# Designing an Antibody Fv Against an AlpA Family Phage Regulatory Protein

The target is an AlpA family phage regulatory protein from Pseudomonadota.

Target sequence: MKPQDTPEALADLPPEYVLWSASTVGAVTGLGGRTAIYNAIKNDGLPKPLRIGGRKSMWRKSDVLAWIDSRQQCLSTSPHLMKGKQP

Starting antibody Fv, with heavy (HC) and light (LC) variable chains, each numbered sequentially: VH: DVQLVESGGGLVQPGGSRKLSCAASGFTFSDYNMHWVRQAPEMGLEWVAYIFPYVDLQYYGDTVKGRFTISRDNPKNTLFLQMTSLRSEDTAMYYCARALGKKGSLFSPIAYWGQGTSVTVSS VL: NIMLTQSPSSLAVSAGERVTMSCKSTQSLYLSFLNKNLLAWYQQKPGQSPKLLIYWASTRASGVPDRFTGSGSGTDFTLTINSVQPEDLAVYYCHQQSVRFTFGGGTKLEIK

The two are predicted to dock like this:
């Protein structure tokens, strides 16, 4: 995507129809590449992608953001999920 | 060298509006998350707003949500803060700030700060 | 909202002394899918803009002297200055980017 093919044009889609590529999901979440994204699907409950055009994997923006929120609130008994184990 | 230069501050009456600008240079502006952070006189830092570089994603602090709008003009390398319904508690130095890394996540730290522009809301 | 509480609010020490200051969060700042604690420390010298010192709890930013060390995880974080220098006179803020970005109230460090 070129700089002049501007984020403004992409940002005009209605929010409930905004889909994110793996590249966008990786950037926004900080996961980076596809391997980390699919590990997060497997191990951390990231929603599975939708299939668009038969083979293209895309995520709903709202689903990814909701997942991010749930990860920060899921402070449970697991050492990897355990936060602030100090009282 | 990363440079961020804020402008557009000054005196404004309560209930008024003001648009702040931040001119960016020394980096590819369109690649970075940008923030506004403010500091009332002799007070601590308060995060105001954040805008993501590539997608339509903005976040606001609770004290300004609904009154302030963050925006960017990537071709002009400029960040904006449109402030409306201004109150005396909005009186502060307003800093433009850039995240640490390119195409940073929602979780990228703030790394570079401008010099600030002062806004005073007073009758 | 995640609240950050810094202590002490101020302190004064002699040059060469070791200083520690605390930042406590009402919620864990550890984000498991990134394996990072999303806590940063900023230095603000009188009349200047803030400067990033430490990010991800313990990673020193470029150009920051070795005497600055960040530590901690989860809800409890510490900034340590191993041998305070006169130029370290500043207010130190912690800052989190886990849920809605917030700053602590600051710790003012004076040298003398």
């Amino acid at each position: 995507m070129k700089p002049q093919d501007t984020p403004e044009a992409l940002a005009d889609l209605p929010p409930e129809y905004v889909l994110w590529s793996a590249s966008t999901v990786g950037a926004v979440t900080g996961l980076g590449g596809r391997t980390a994204i699919y590990n997060a699907i497997k191990n951390d409950g990231l929603p599975k992608p939708l299939r668009i055009g038969g083979r293209k994997s895309m995520w709903r923006k709202s689903d990814v953001l909701a997942w991010i929120d749930s990860r920060q609130q899921c402070l449970s008994t697991s050492p990897h999920l355990m936060k602030g184990k100090q009282p | 060298d990363v440079q961020l230069v804020e402008s557009g501050g000054g005196l404004v009456q309560p209930g008024g509006s003001r648009k702040l600008s931040c001119a960016a240079s020394g980096f590819t502006f369109s690649d970075y998350n940008m923030h506004w952070v403010r500091q009332a006189p002799e007070m601590g830092l308060e995060w105001v707003a954040y805008i993501f570089p590539y997608v339509d994603l903005q976040y606001y602090g609770d004290t300004v949500k609904g009154r302030f709008t963050i925006s960017r003009d990537n071709p002009k390398n400029t960040l904006f803060l449109q402030m409306t319904s201004l109150r005396s508690e909005d009186t502060a130095m307003y800093y433009c700030a850039r995240a640490l890394g390119k195409k940073g996540s929602l979780f990228s730290p703030i790394a570079y700060w401008g010099q600030g522009t002062s806004v005073t809301v007073s009758s | 909202n995640i609240m950050l509480t810094q202590s002490p609010s101020s302190l004064a020490v002699s040059a060469g002394e070791r200083v520690t200051m605390s930042c406590k969060s009402t919620q864990s700042l550890y984000l498991s899918f990134l394996n990072k604690n999303l806590l940063a420390w900023y230095q603000q010298k009188p009349g200047q803009s803030p400067k990033l010192l430490i990010y991800w709890a313990s990673t020193r930013a470029s150009g920051v002297p070795d005497r600055f060390t960040g530590s901690g995880s989860g809800t409890d974080f510490t900034l340590t200055i191993n041998s305070v220098q006169p130029e370290d006179l500043a207010v130190y803020y912690c800052h989190q980017q886990s849920v809605r970005f917030t700053f602590g109230g600051g710790t003012k460090l004076e040298i003398k």

The structures here are computational models, and whether each change helped or hurt binding was likewise predicted by computer, never confirmed by experiment.

## 1. LC Y30N, L31Y and S98G

The first design made three LC replacements, Y30N, L31Y and S98G, in the starting Fv. Predicted binding was reduced, so the start remained the running best. S98, in CDR-L3, had hydrogen-bonded to target Q72; in CDR-L1, Y30 had no lasting contact and L31 only grazed target R71. The variant could not be placed reliably on the target. Glycine has no side chain to renew the Q72 bond, which may have contributed.

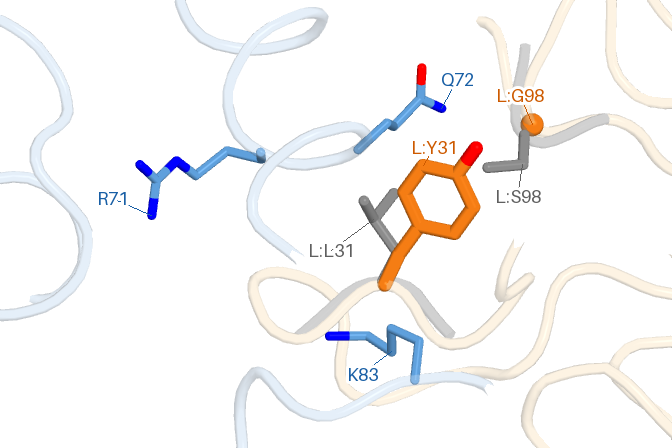
L31Y and S98G in LC near target R71, Q72 and K83, with old side chains gray, new ones orange and target residues blue; the variant is laid onto the earlier design's pose. Only one of the repeated predictions is pictured each time, with dashes for its possible hydrogen bonds; the discussion ignores those that don't recur across predictions.

## 2. HC L57M, S105Y and F107Y with LC S98L

This design combined HC L57M, S105Y and F107Y with LC S98L. Predicted binding was much weaker than in the running best, and nothing was kept. L57 in CDR-H2 had packed against target L65, F107 in CDR-H3 against T29 and I68, and LC S98 had bonded to Q72. No dependable pose emerged to show what replaced them. Leucine's side chain cannot hydrogen-bond to Q72, a possible factor among four changes.

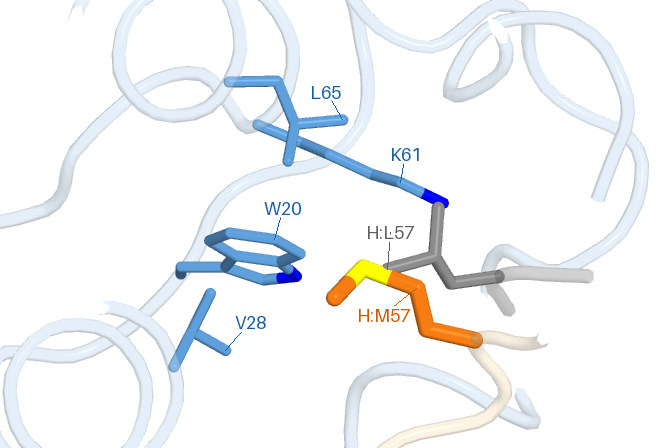
L57M in HC, with target W20, V28, K61 and L65.

## 3. HC P53S and G104E with LC L34G

Here HC P53S and G104E were joined by LC L34G. Predicted binding was again far weaker, and the start stayed in place. L34, in CDR-L1, had packed on target G30 and L31, whereas P53 had no steady contact and G104 only brushed A27. The model gave no reliable view of the new interface. Glycine removed L34's hydrophobic side chain, which probably cost something, but the three effects cannot be separated.

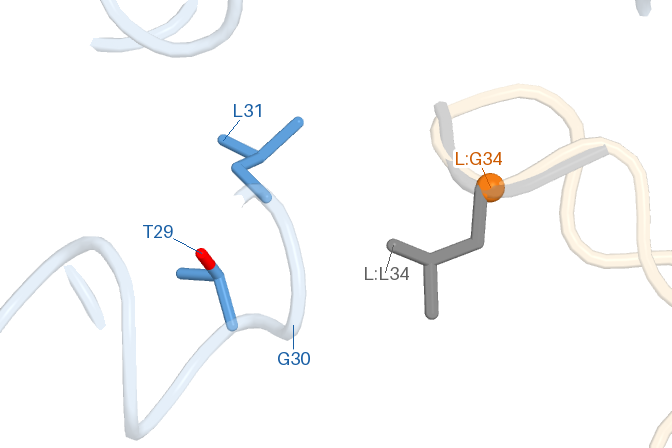
L34G in LC beside target T29, G30 and L31, with the variant laid onto the earlier design's pose.

## 4. HC K103R with LC S28R, L31F and S32Q

The replacements were HC K103R and, all in CDR-L1, LC S28R, L31F and S32Q. Predicted binding was greatly reduced, and the running best did not change. All four original residues sat at the edge of the interface: K103 near target A27, S28 near L75, L31 near R71 and S32 near D44, each with only marginal contact. The variant's pose was uncertain, and such slight contacts do not explain so large a loss.

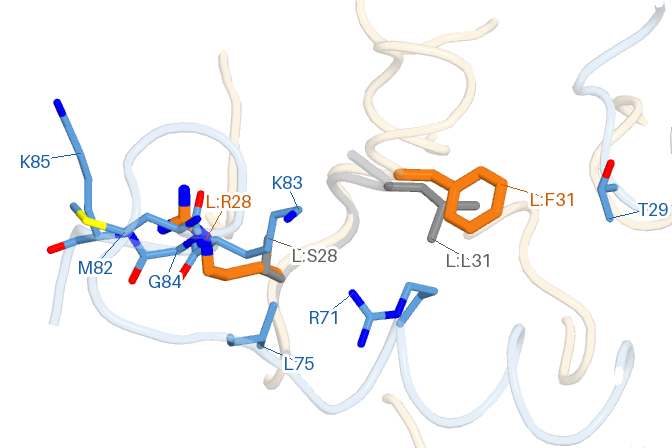
S28R and L31F in LC near target T29, R71, L75, M82, K83, G84 and K85, with the variant laid onto the earlier design's pose.

## 5. HC F107N

F107N was the only replacement, in CDR-H3 of HC. Predicted binding was weaker, so F107 was retained. The phenylalanine had packed on target T29 and I68; with asparagine, the model no longer settled on a trustworthy arrangement. Asparagine is smaller and polar, and likely a poor substitute for an aromatic ring against I68. With no other edit present, the predicted loss belongs to this position.

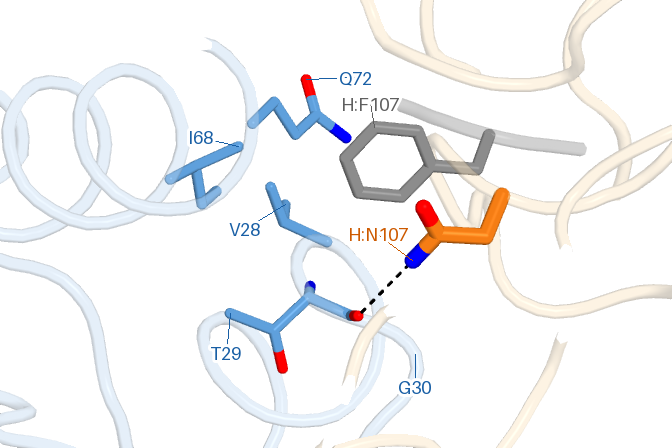
F107N in HC, with target V28, T29, G30, I68 and Q72.

## 6. HC L57Y

A single replacement, L57Y, was made in CDR-H2 of HC. Predicted binding was much weaker, and L57 stayed. The leucine had packed on target L65, but no convincing pose showed where the tyrosine would go. Tyrosine is larger and carries a polar hydroxyl, so it may fit poorly where a compact, greasy side chain had met another leucine.

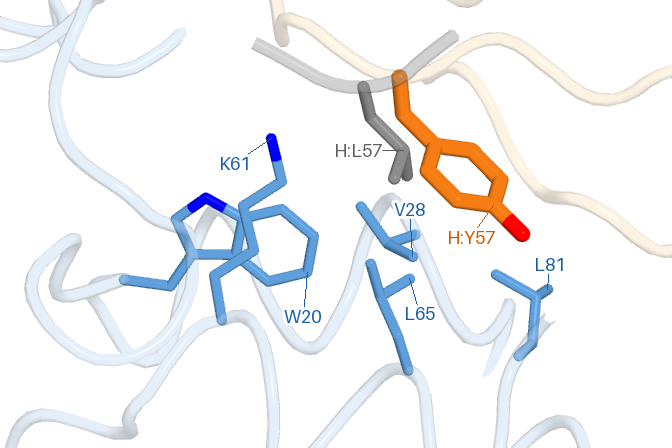
L57Y in HC, with target W20, V28, K61, L65 and L81.

## 7. HC L106M with LC F33M and S98Y

HC L106M was combined with LC F33M and S98Y. Predicted binding was reduced, leaving the start as the running best. L106 had packed on target V28 and I68 while its backbone bonded to that of V28. F33, in CDR-L1, had touched T29, L31, D44, W67 and R71, and S98 had bonded to Q72. The variant's interface could not be modelled with confidence. Methionine lacks F33's aromatic ring, which may matter across so broad a contact.

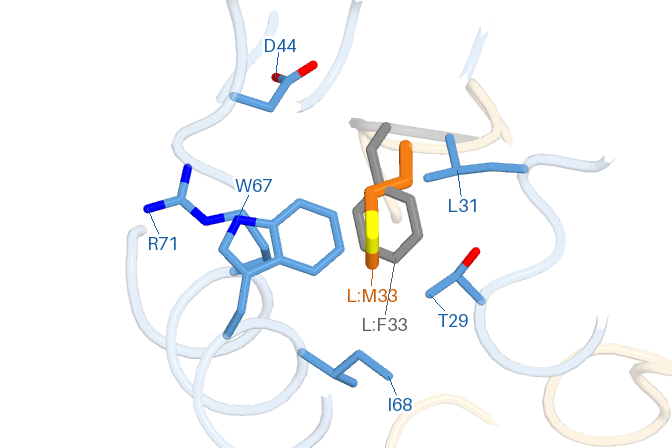
F33M in LC among target T29, L31, D44, W67, I68 and R71, with the variant laid onto the earlier design's pose.

## 8. HC L106I

L106I was the sole replacement, in CDR-H3 of HC. Predicted binding was improved, and I106 was carried forward in a new running best. The backbone bond to target V28 and the packing on I68 survived, though the side chain's packing on V28 did not. The pose shifted: HC Y54 now bonded to the backbone of A27 and packed on A27 and V28, while LC F33 lost T29. Isoleucine is as hydrophobic as leucine but differently shaped, which may have allowed the shift.

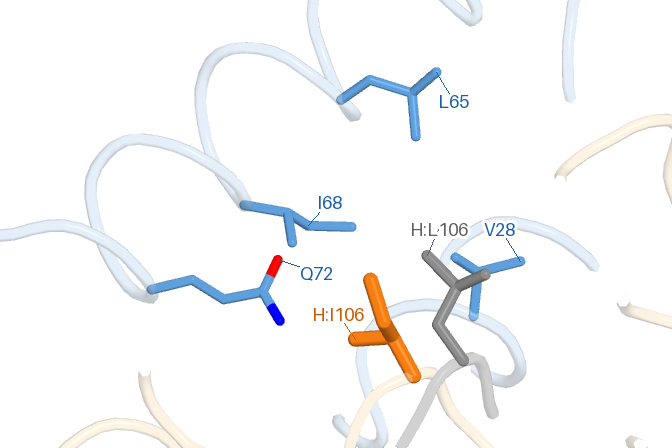
L106I in HC, with target V28, L65, I68 and Q72.

## 9. HC Y54I, K103V, S105V and F107L

Four HC replacements, Y54I, K103V, S105V and F107L, were made together. Predicted binding was far weaker, so the I106 design remained the running best. Y54 had bonded to the backbone of target A27, and F107 had packed on T29 and Q72; S105 was peripheral and K103 had no steady contact. The new pose was too uncertain to read. Leucine keeps F107's greasiness but not its ring, one plausible contributor.

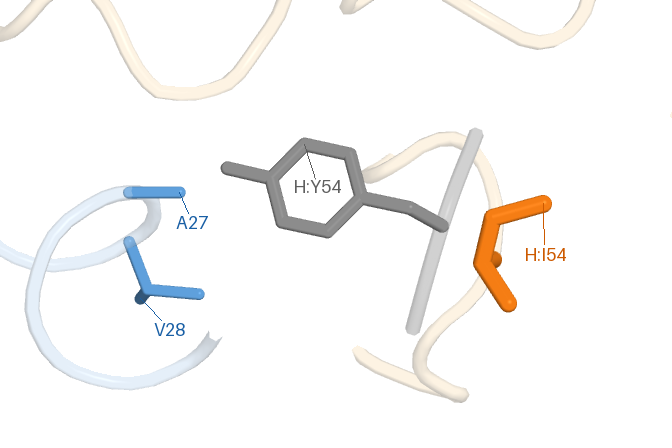
Y54I in HC beside target A27 and V28, with the variant laid onto the earlier design's pose.

## 10. HC Y54N, I106V and S108D with LC S98N

This design carried HC Y54N, I106V and S108D plus LC S98N. Predicted binding was stronger, and all four replacements were carried forward. N54 lost the tyrosine's contacts with target A27 and V28, while V106 kept both the backbone bond to V28 and the packing on I68. N98 packed on Q72 and bonded to it through its backbone; D108 touched nothing. Elsewhere, HC V55 reached T24, and LC R100 formed a salt bridge with D69. That pairing of opposite charges may have helped, but no single edit can be credited.

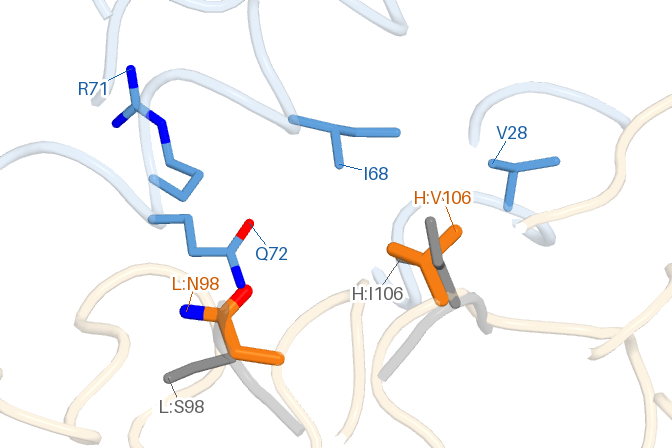
I106V in HC and S98N in LC near target V28, I68, R71 and Q72, with the old binder laid onto the new pose.

## 11. HC F52Y and L57Y with LC L31H and R100N

HC F52Y and L57Y were paired with LC L31H and R100N. Predicted binding was greatly reduced, and the running best was unchanged. F52 had packed on target V28, L57 on V28 and L65, and R100 had paired with D69; L31 merely grazed R71. No reliable pose was obtained. L57Y had already weakened predicted binding alone, so it may have contributed here too.

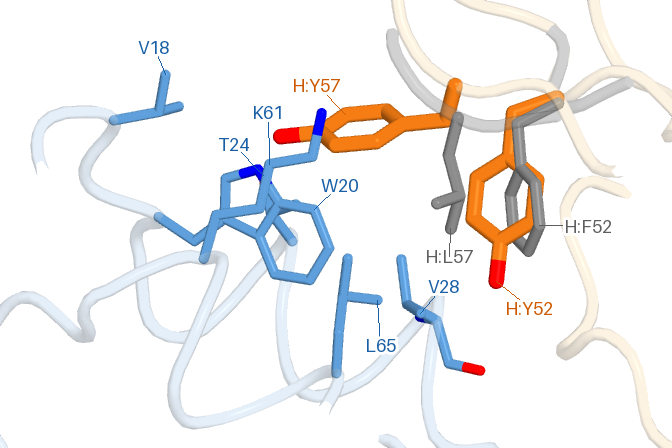
F52Y and L57Y in HC near target V18, W20, T24, V28, K61 and L65, with the variant laid onto the earlier design's pose.

## 12. HC G104Q and S105D with LC L34R and R100T

The replacements were HC G104Q and S105D with LC L34R and R100T. Predicted binding was much weaker, and none was kept. G104 and S105 had only skimmed the target around A27 to G30, but L34 had packed on G30 and R100 had held its salt bridge with D69. The variant's placement was unclear. Threonine is uncharged and cannot form that salt bridge, a likely part of the loss.

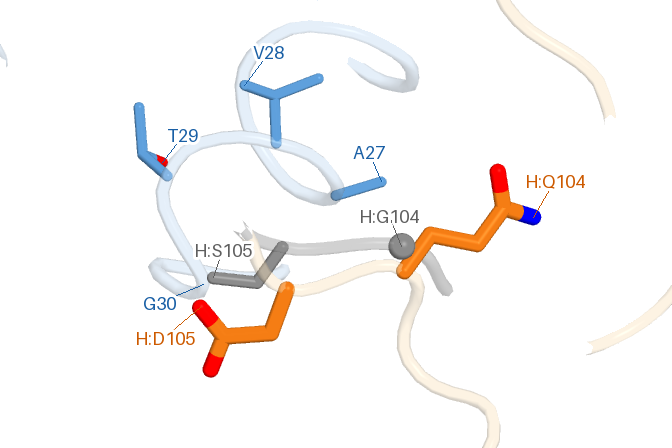
G104Q and S105D in HC, with target A27, V28, T29 and G30.

## 13. LC K36R, Q97H and F101S

Three LC replacements, K36R, Q97H and F101S, were introduced. Predicted binding was improved, and all three were carried forward. None of these positions steadily touched the target before or after. Elsewhere, HC V55 gained packing on target V28, S105 on T29 and F107 on R71, while LC N98 lost its backbone bond to Q72. The contacts do not show how the edits produced these changes, or which edit mattered.

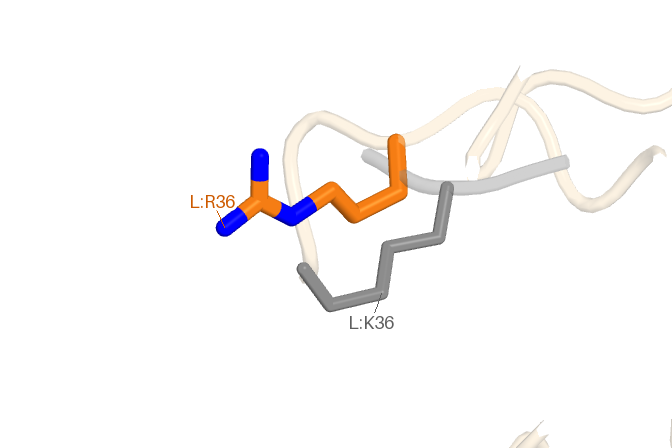
K36R in LC, with no target residue close enough to be drawn.

## 14. LC F33Y

F33Y was the only replacement, in CDR-L1 of LC. Predicted binding was weaker, so F33 stayed. Tyrosine kept the packing on target L31, D44, W67 and R71, and even added packing on T29 and a side-chain bond to its backbone. Yet the pose shifted, and HC V55, S105 and F107 lost their contacts with V28, T29 and R71 respectively. The added polar hydroxyl may have favored a placement that cost more than it gained.

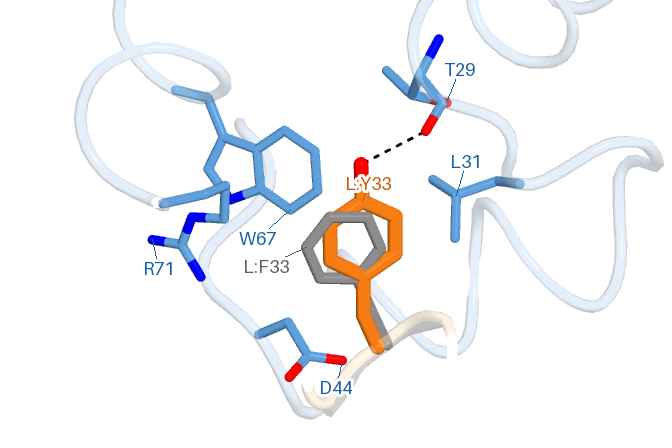
F33Y in LC, with target T29, L31, D44, W67 and R71.

## 15. HC D56F and S105R with LC S32Y

HC D56F and S105R were combined with LC S32Y. Predicted binding was far weaker, and the running best held. Position 56 kept its backbone bond to target K61, and F56 added packing on D12. R105 moved from T29 to G30, Y32 exchanged a hydrogen bond with D44 for packing, and HC L57 lost V28. Large side chains at three positions may have disturbed the fit, though their effects cannot be separated.

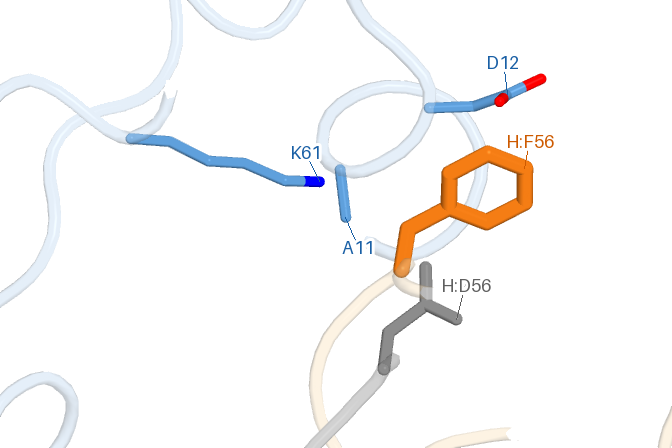
D56F in HC, with target A11, D12 and K61.

## 16. HC F107P

Proline replaced F107 in CDR-H3 of HC. Predicted binding was much weaker, so F107 was kept. It had packed on target T29 and R71, and the proline variant had no dependable pose. Proline is smaller and lacks an aromatic ring, which probably left those contacts unfilled. As the only edit, F107P accounts for the predicted loss.

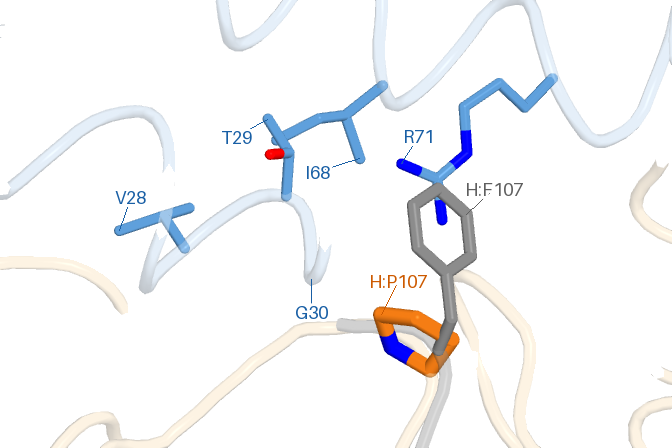
F107P in HC, with target V28, T29, G30, I68 and R71.

## 17. LC L34I, N98S and R100N

Three LC replacements, L34I, N98S and R100N, were tested together. Predicted binding was greatly reduced, and none was adopted. I34 still packed on target G30, but S98 lost N98's side-chain bond to the backbone of R71, and N100 lost both the salt bridge with D69 and a backbone bond to Q72. HC V55, S105 and F107 also lost contacts. Asparagine has no charge to offer D69, a likely contributor.

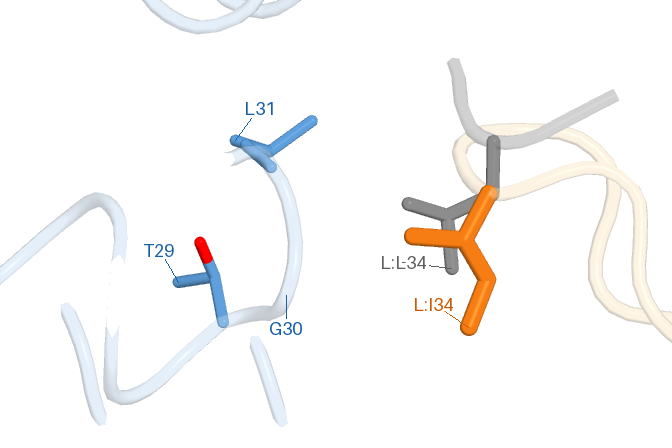
L34I in LC, with target T29, G30 and L31.

## 18. HC F107S with LC F33P and V99P

HC F107S was joined by LC F33P and V99P. Predicted binding was far weaker, and the running best stood. S107 bonded to target R71 but lost the packing on T29 and R71. P33 kept D44 and W67 but lost L31 and R71, while P99 kept I68 but lost Q72. LC L31 and L34 gained packing, but HC V55 and S105 and LC N98 lost contacts. Two aromatic rings disappeared together, which may explain much of the loss.

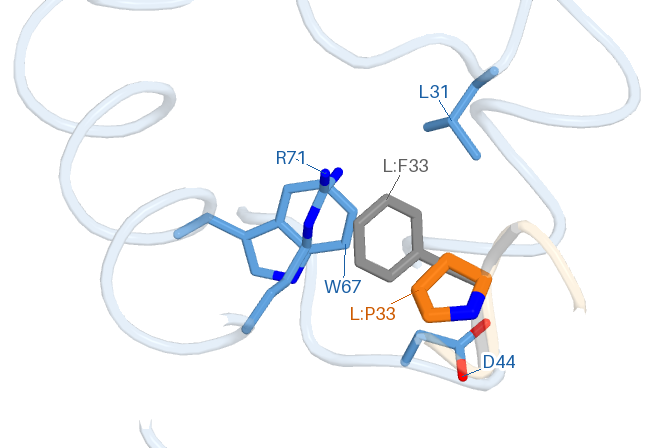
F33P in LC, with target L31, D44, W67 and R71 and the old binder laid onto the new pose.

## The final design

The overall best was design 13, with HC Y54N, L106V and S108D and LC K36R, Q97H, S98N and F101S relative to the start. Its predicted binding was much stronger than the starting Fv's.

Final design, HC and LC: VH: DVQLVESGGGLVQPGGSRKLSCAASGFTFSDYNMHWVRQAPEMGLEWVAYIFPNVDLQYYGDTVKGRFTISRDNPKNTLFLQMTSLRSEDTAMYYCARALGKKGSVFDPIAYWGQGTSVTVSS VL: NIMLTQSPSSLAVSAGERVTMSCKSTQSLYLSFLNRNLLAWYQQKPGQSPKLLIYWASTRASGVPDRFTGSGSGTDFTLTINSVQPEDLAVYYCHQHNVRSTFGGGTKLEIK

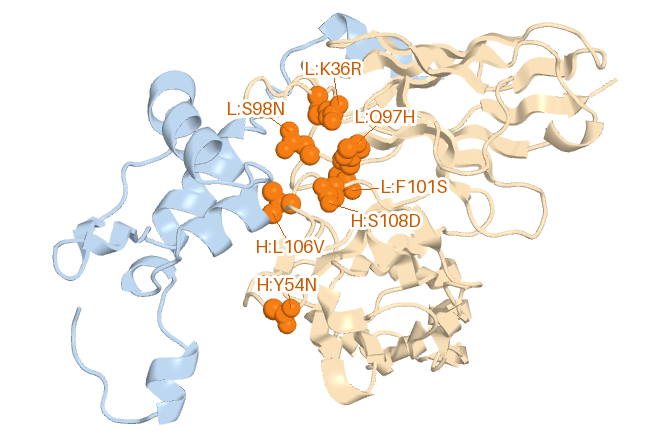
The whole final complex, with the target pale blue, the binder pale orange and the side chains that differ from the start shown as orange spheres.

## What this target wants from a binder

The predictions favor a hydrophobic HC surface against target V28, L65 and I68. Position 107 wants phenylalanine: asparagine and proline each weakened predicted binding alone, and no replacement there appeared in an improved design. Position 57 favors leucine over tyrosine. Position 106 suits a branched aliphatic residue; isoleucine helped alone, and valine was part of an improved group. The contact at 56 runs through the backbone to K61, so its side chain matters less clearly.

On LC, position 33 favors phenylalanine, which meets L31, D44, W67 and R71; even tyrosine, with more local contacts, was predicted to be worse. The predictions also favor arginine at 100, opposite the acidic D69, and a small polar asparagine at 98, near R71 and Q72. Leucine at 34 suits the contact with G30. These last three preferences are less certain, because those positions changed only alongside others.

The main things to avoid are losing the aromatic rings at HC 107 and LC 33, putting tyrosine at HC 57, and, more tentatively, removing the charge at LC 100. An added local contact is not enough if the shifted pose gives up others. Changes away from the target can also accompany improvement, as in design 13, for reasons the contacts leave open.